Engineer: The target is a DUF1491 family protein from Hyphomicrobiales: MSHTMRLTSSMWVAAYVRRCHVEGAYAVVTRRGSPEAGAVFVVLDRLDGTRTLFSQAPQALIPDGEVRDRLFIALDNVADAEAVKARMEREIKFDPDLWIVDVEDRNGRHFLELA

The starting minibinder is: GLEEMFAALRAILLDAVDNQFRDLPAFKRAIEEFRRRFPGISEDTVQAARRFYDEGARAFSRRRERGEPIDPGPFIEFQRRKADRLIAAAREQA

The predicted pose of the binder on its target:
């Protein structure tokens, strides 16, 4: 068996939540998706009424041969709780296998690699 | 019209499933050609199609890493239903 494969979604999410907690940011899984391959969305709450929604970048958007880890893109026009909720309801209709992780940090730290 | 557009997108997704997501360059070319043919397609739908591909590719790669004695037919049917759900969601939002 190869040990170069990506983490499953459940393993990646668990490791990500642990990373947030080690850094002092509160994180919680608010929607559980497909353990093997579900795409991950992260909601950063800055605790000032604003939020940023990050979607997992698919391989089709990444230059060939560069990345094996999960990368994220901040979504436009999604800046508060109500907009996040509306957007995620649409995304779940496209893909009910997705995961949602909520992260809180007043300084806007999210610990994600960005595409 | 709209039905022609959804049929074309569905064909791209089903081709990817039937090829077990092994040809990312072909998928990229098909999506770019689709966007040129149907410039009114929402970006949310295009991104959903790309995530569909990425999730499927990861799932098939994992199955191959565990060994390939498993008949892929039921998994292919599962992915085809997932493609149909995506198209239905795109229709609803159009």
């Amino acid at each position: 068996m190869s040990h170069t494969m990506r983490l499953t979604s459940s393993m990646w999410v668990a490791a990500y939540v642990r990373r947030c907690h080690v850094e002092g940011a509160y994180a919680v899984v608010t929607r559980r998706g497909s353990p093997e391959a579900g795409a991950v969305f992260v909601v950063l709450d800055r605790l000032d009424g604003t939020r940023t929604l990050f979607s997992q970048a698919p391989q089709a958007l990444i230059p060939d041969g560069e990345v094996r880890d999960r990368l994220f893109i901040a979504l436009d026009n999604v800046a508060d709780a109500e907009a996040v909720k509306a957007r995620m309801e649409r995304e779940i209709k496209f893909d009910p296998d997705l995961w949602i992780v909520d992260v809180e940090d007043r300084n806007g730290r999210h610990f994600l690699e960005l595409a | 019209g709209l039905e022609e557009m959804f049929a074309a997108l569905r064909a791209i997704l089903l081709d990817a499933v039937d090829n077990q997501f092994r040809d990312l360059p072909a998928f990229k070319r098909a999506i770019e050609e689709f966007r040129r043919r149907f410039p009114g397609i929402s970006e949310d739908t295009v991104q959903a199609a790309r995530r569909f591909y990425d999730e499927g590719a990861r799932a098939f790669s994992r199955r191959r890493e565990r060994g390939e004695p498993i008949d892929p037919g039921p998994f292919i049917e599962f992915q085809r239903r997932k493609a149909d759900r995506l198209i239905a969601a795109a229709r609803e939002q159009a």

Analyst: The structures are computed, so every effect on binding is a prediction rather than a measurement.

Engineer: The first step is R51P. In the binder's third helix, R51 rests against the target's F41. What happens?

Analyst: The swap is predicted to weaken binding. The variant has no reliable placement on the target, but proline probably disturbs the helix as well as removing the long side chain.

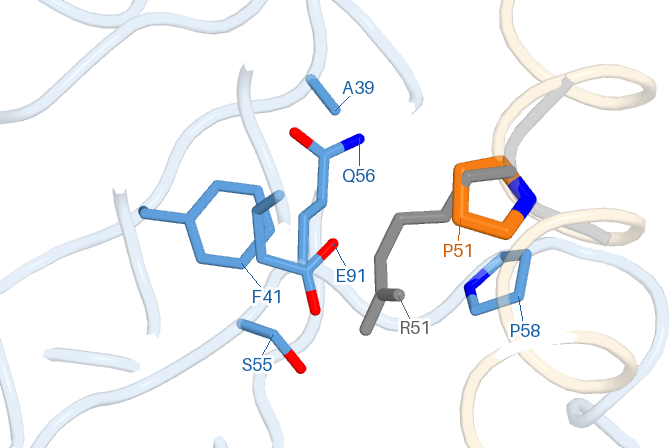
R51P laid onto the earlier design's pose, with the old side chain gray, the new one orange, and target residues including F41 and E91 blue. Here and below, any dashes link polar atoms that lie close in one sampled model; a bond that most other predictions lack is treated as absent in the text.

Engineer: What about R51K at the same F41 contact?

Analyst: A large predicted loss, with no dependable bound structure. Positive charge alone seems insufficient, so arginine's flat, hydrogen-bonding guanidinium group may be what matters.

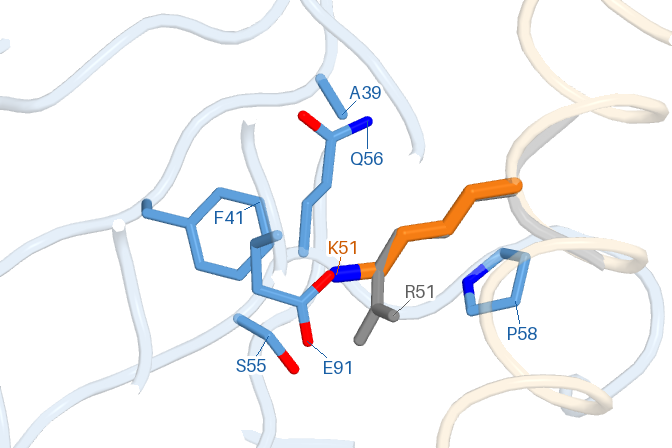
R51K laid onto the earlier pose, near target F41, S55 and E91.

Engineer: Binder R62 hydrogen-bonds to the target's R6 backbone and touches T8 and E36. How does R62H do?

Analyst: Predicted affinity is about unchanged, so the start remains the current lead. Histidine loses the hydrogen bond but lies against R6, T8 and E36, which may be enough.

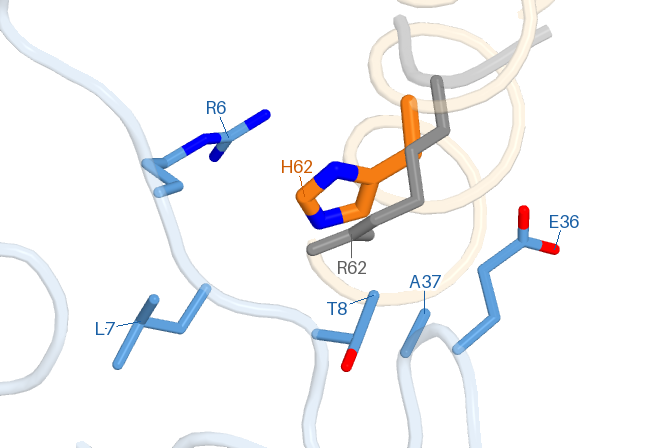
R62H beside target R6, T8 and E36.

Engineer: Farther along helix 3, E65 touches target M5. What does E65I do?

Analyst: It is predicted to impair binding, and the pose becomes uncertain. Isoleucine's branching near the backbone may suit this stretch of helix poorly, though no contacts confirm that.

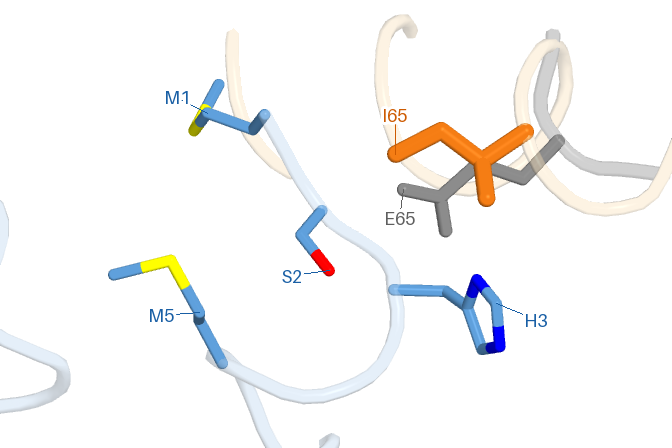
E65I near target H3 and M5.

Engineer: And E65F, putting a ring in place of that glutamate beside M5?

Analyst: Predicted binding stays about level. The ring finds no consistent partner. Elsewhere, binder D44 and T45 reach target F94, while binder E55 trades its hydrogen bond to the target's A39 backbone for contact with A37, away from D95 and D97. These shifts may cancel out.

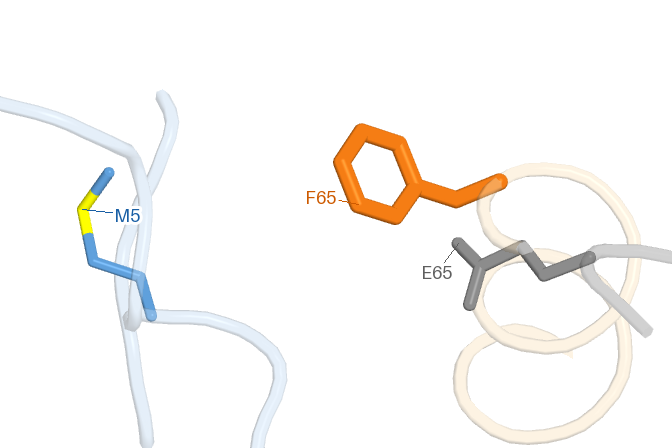
E65F with target M5.

Engineer: How does E65Y compare at that M5 contact?

Analyst: The calculation has no real preference, so E65 stays. Tyrosine touches target H3 and M5. Binder E55 makes the same trade, adding a hydrogen bond to target Q56 and a salt bridge to R70. The contacts don't explain why no benefit follows.

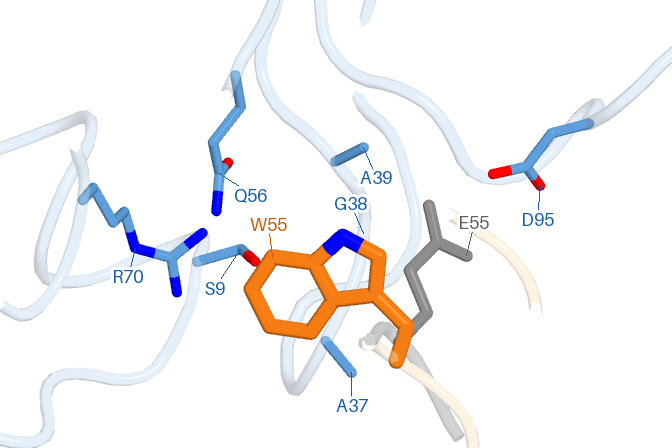
E65Y with target H3 and M5.

Engineer: In the current lead, E55 lies against target G38 and A39, hydrogen-bonds to the A39 backbone, and sits near D95 and D97. What about E55W?

Analyst: Predicted affinity falls. No trustworthy complex emerges, but tryptophan is plausibly too bulky to sit so close to the target's loop.

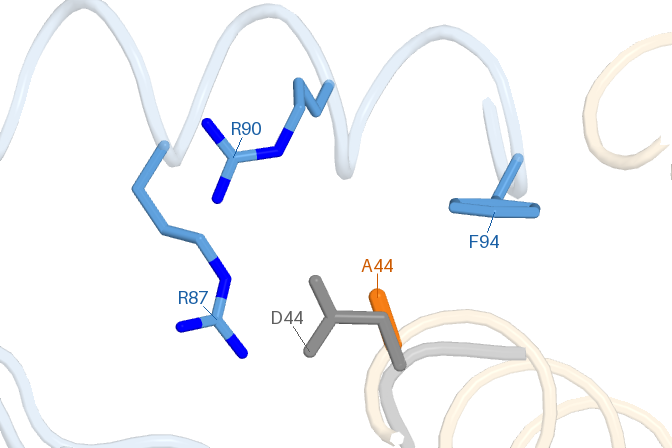
E55W near target A37, G38, A39 and D95.

Engineer: Early in helix 3, D44 forms salt bridges with target R87 and R90, close to the like-charged E91. What does D44A do?

Analyst: It is strongly disfavored by the calculation, and the binding geometry is unresolved. Alanine cannot pair with the arginines, which likely outweighs any relief from E91.

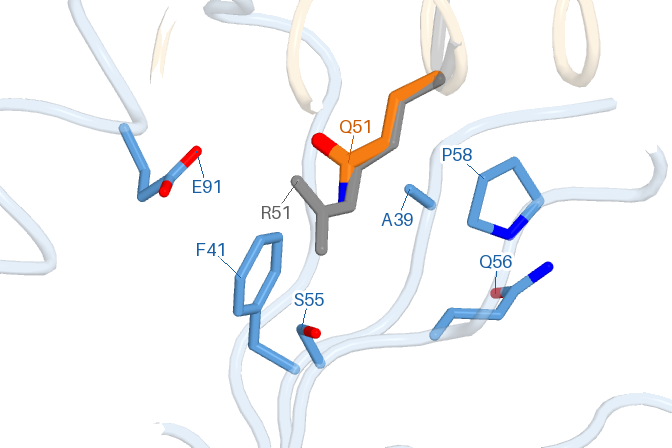
D44A with target R87, R90 and F94.

Engineer: Back at binder R51, against target F41, how does R51Q fare?

Analyst: Predicted affinity falls sharply, without a reliable pose. Since neither a charged nor a neutral polar substitute serves, the site seems to need arginine's combination of reach, shape and charge. Why proline costs less is unexplained.

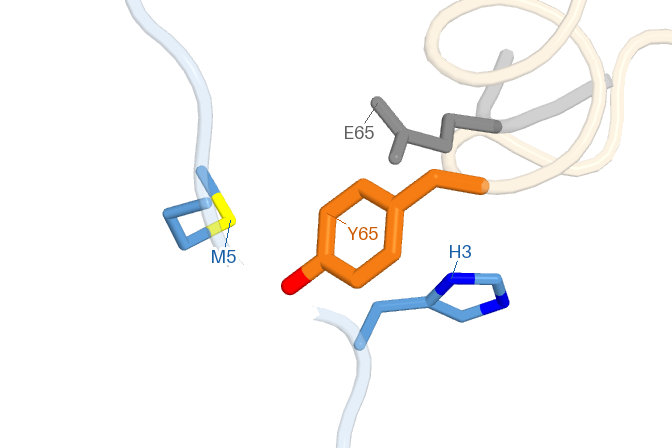
R51Q laid onto the earlier pose, near target F41, Q56 and E91.

Engineer: What about E55T, replacing the glutamate that touches target G38 and A39 near D95 and D97?

Analyst: A large predicted gain, and this becomes the current lead. Threonine fits against target A37 and A39, giving up the backbone hydrogen bond. Binder K28 gains a hydrogen bond to the target's I62 backbone, and binder R58 a salt bridge to D69. Removing an acid from beside the aspartates probably helps, but tryptophan does that too, so small size appears important.

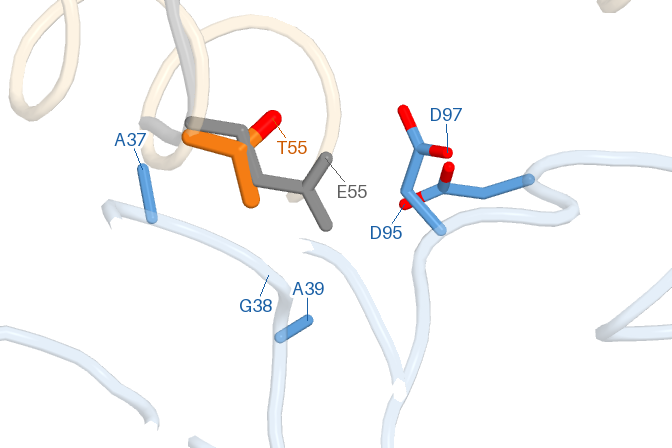
E55T with target A37, A39, D95 and D97.

Engineer: Binder R58 now pairs with target D69 and leans on the like-charged R70, while E65 only grazes target R6. What comes of R58E/E65L?

Analyst: Little predicted change, and neither swap is kept. E58 forms a salt bridge with target R6 and touches A37, while L65 meets M5. Binder D54 also pairs with R6 and binder R62 bonds to the L7 backbone, but binder L24 leaves target Q59. The two swaps' effects cannot be separated.

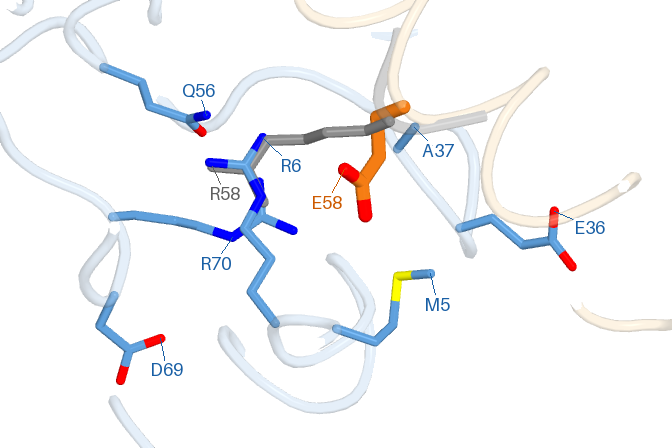
R58E with target R6, A37, D69 and R70.

Engineer: Binder A59 just brushes target A37. What happens with A59P?

Analyst: Predicted affinity holds roughly steady, and alanine stays. Proline contacts target E36 and A37. Binder R58, R62 and R63 gain contacts with target A37, R6 and E36 respectively, while K28 loses its backbone bond to I62. The additions may offset that loss and proline's usual cost in a helix.

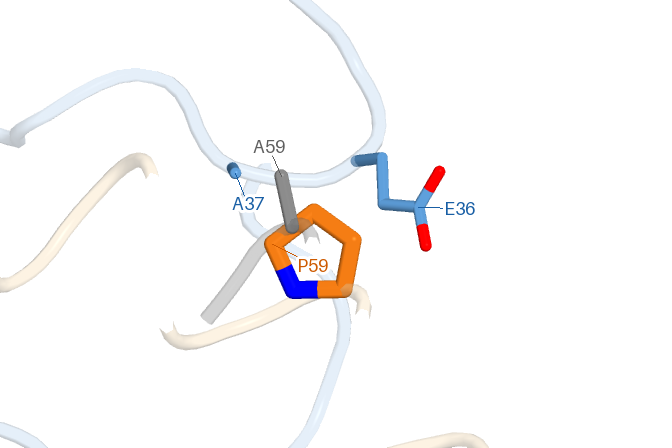
A59P beside target E36 and A37.

Engineer: In helix 2, K28 touches target A60, bonds to the I62 backbone and pairs with D64. How about K28E?

Analyst: That is predicted to weaken binding. Glutamate keeps only the A60 contact, and binder R50 comes away from target A60 and L61. Attraction to D64 has likely turned into repulsion.

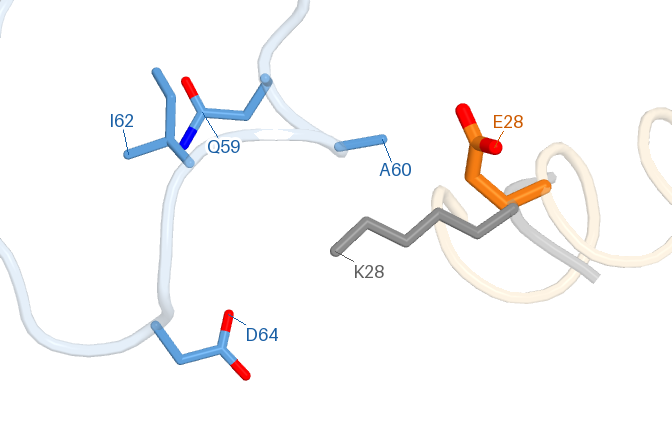
K28E with target A60, I62 and D64.

Engineer: In helix 4, K82 forms salt bridges with target D95 and D97. What does K82Y give?

Analyst: A large predicted loss, with no convincing docked arrangement. This acidic loop presumably needs a positive partner, which tyrosine cannot supply.

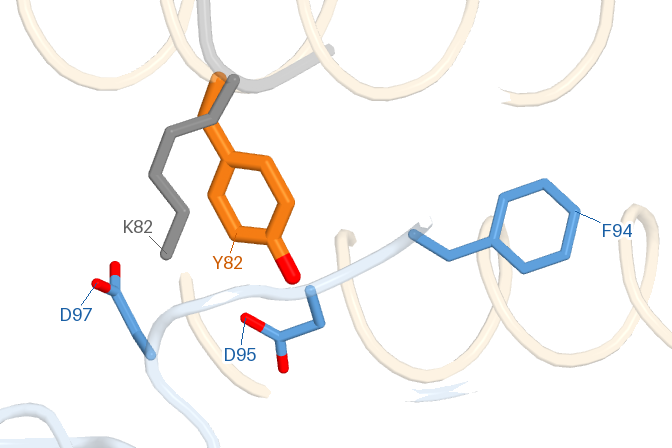
K82Y near target F94, D95 and D97.

Engineer: Q47, in helix 3, makes only glancing contact with target L61. And Q47L?

Analyst: It is predicted to improve binding and joins E55T in the current lead. Leucine settles against target P58, probably a good match for that nonpolar ring. Binder R51 also gains contact with target A39 and is no longer close to the like-charged R87, although K28 loses its bond to the I62 backbone.

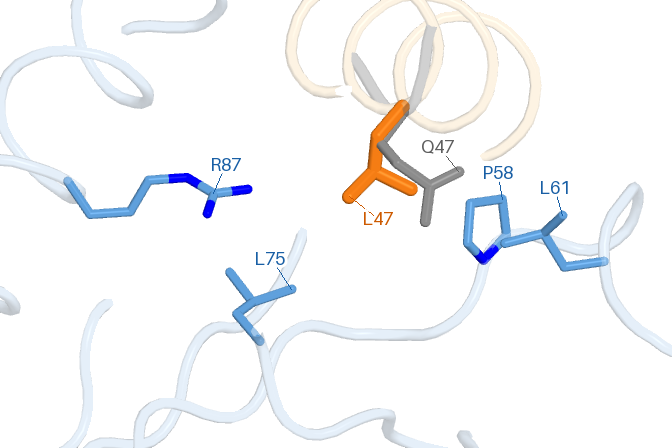
Q47L with target P58, L61, L75 and R87.

Engineer: A89, in helix 4, sits against target K93 and F94. What is the effect of A89W?

Analyst: It is predicted to impair binding severely, leaving the binder's position in doubt. Alanine probably fills a tight space that has no room for an indole ring.

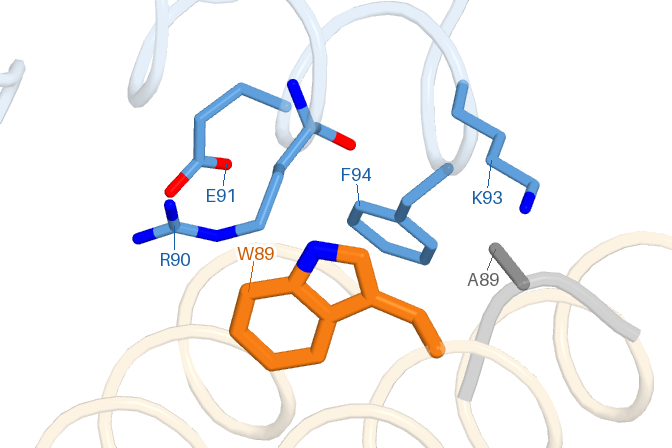
A89W near target R90, K93 and F94.

Engineer: What about D44E, at the aspartate paired with target R87 and R90?

Analyst: Predicted affinity rises, and the swap is carried forward. Glutamate preserves the salt bridges and also lies along R87. The extra methylene seems to add packing while keeping the charge that alanine lacks.

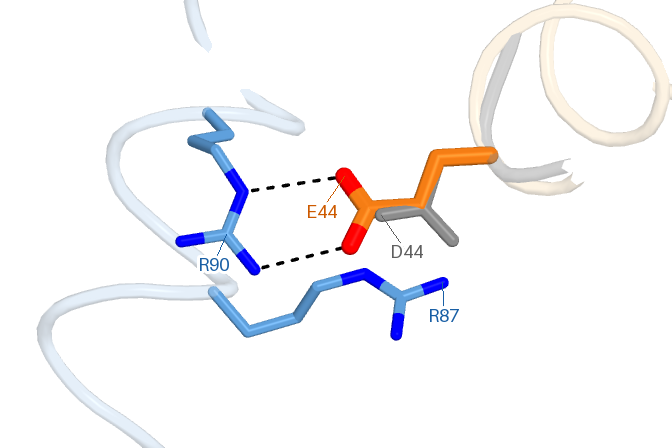
D44E with target R87 and R90.

Engineer: Binder R50 touches target P58 and A60, and binder Q93 touches target R90 and F94. How does R50Q/Q93F do?

Analyst: The pair is predicted to strengthen binding, and both enter the current lead. Q50 retains P58 and A60, F93 adds target K93 to R90 and F94, and binder R58 reaches A37. The ring may pack better, or glutamine may suit the P58 loop better, but this step cannot assign the credit.

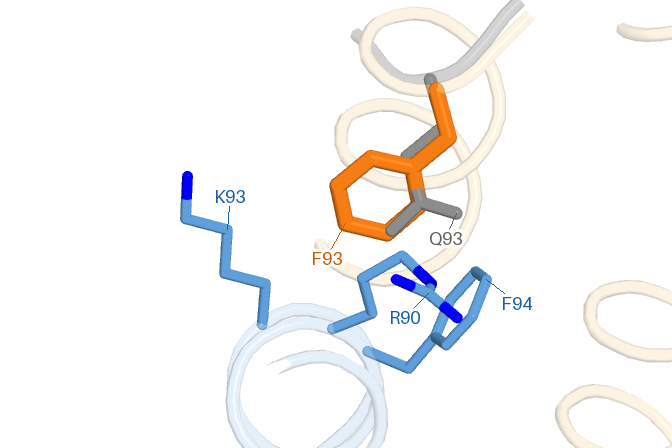
Q93F with target R90, K93 and F94.

Engineer: Which design ranks highest overall?

Analyst: The one carrying D44E/Q47L/R50Q/E55T/Q93F, with a confidently modelled interface and a large predicted gain over the start: GLEEMFAALRAILLDAVDNQFRDLPAFKRAIEEFRRRFPGISEETVLAAQRFYDTGARAFSRRRERGEPIDPGPFIEFQRRKADRLIAAAREFA

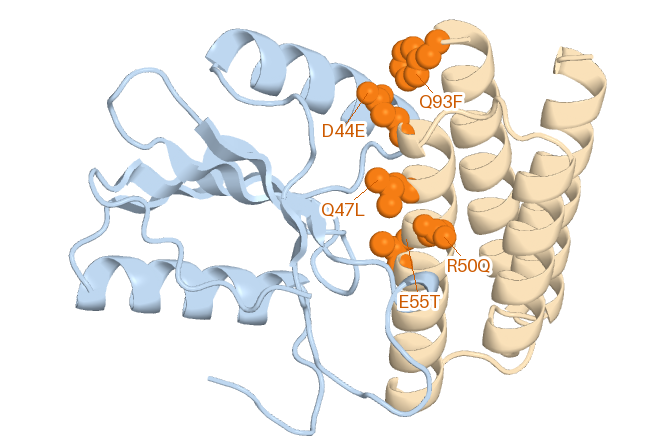
The whole final complex, with the target pale blue, the binder pale orange and the side chains changed by D44E/Q47L/R50Q/E55T/Q93F as orange spheres.

Engineer: So what does this target want from a binder?

Analyst: The predictions favor matched charges across an interface carried mainly by helices 3 and 4. That means an acid at binder position 44, preferably glutamate, for target R87 and R90, lysine at 82 for D95 and D97, and, from helix 2, lysine at 28 for D64. Position 51 favors arginine over every substitute tried. In the final model it rests on target F41, hydrogen-bonds to S55 and the Q56 backbone, and pairs with E91.

They also favor packing sized to the space: threonine at binder position 55 against target A39, leucine at 47 against P58, and alanine at 89 against K93 and F94. Glutamine at 50 and phenylalanine at 93 are supported only as a pair. Binder positions 58, 59, 62 and 65 tolerate some changes without clear benefit.

The calculations argue against replacing binder R51, removing or reversing the charges at 28, 44 and 82, placing tryptophan at 55 or 89 or isoleucine at 65, and leaving glutamate at 55 beside the target's acidic loop.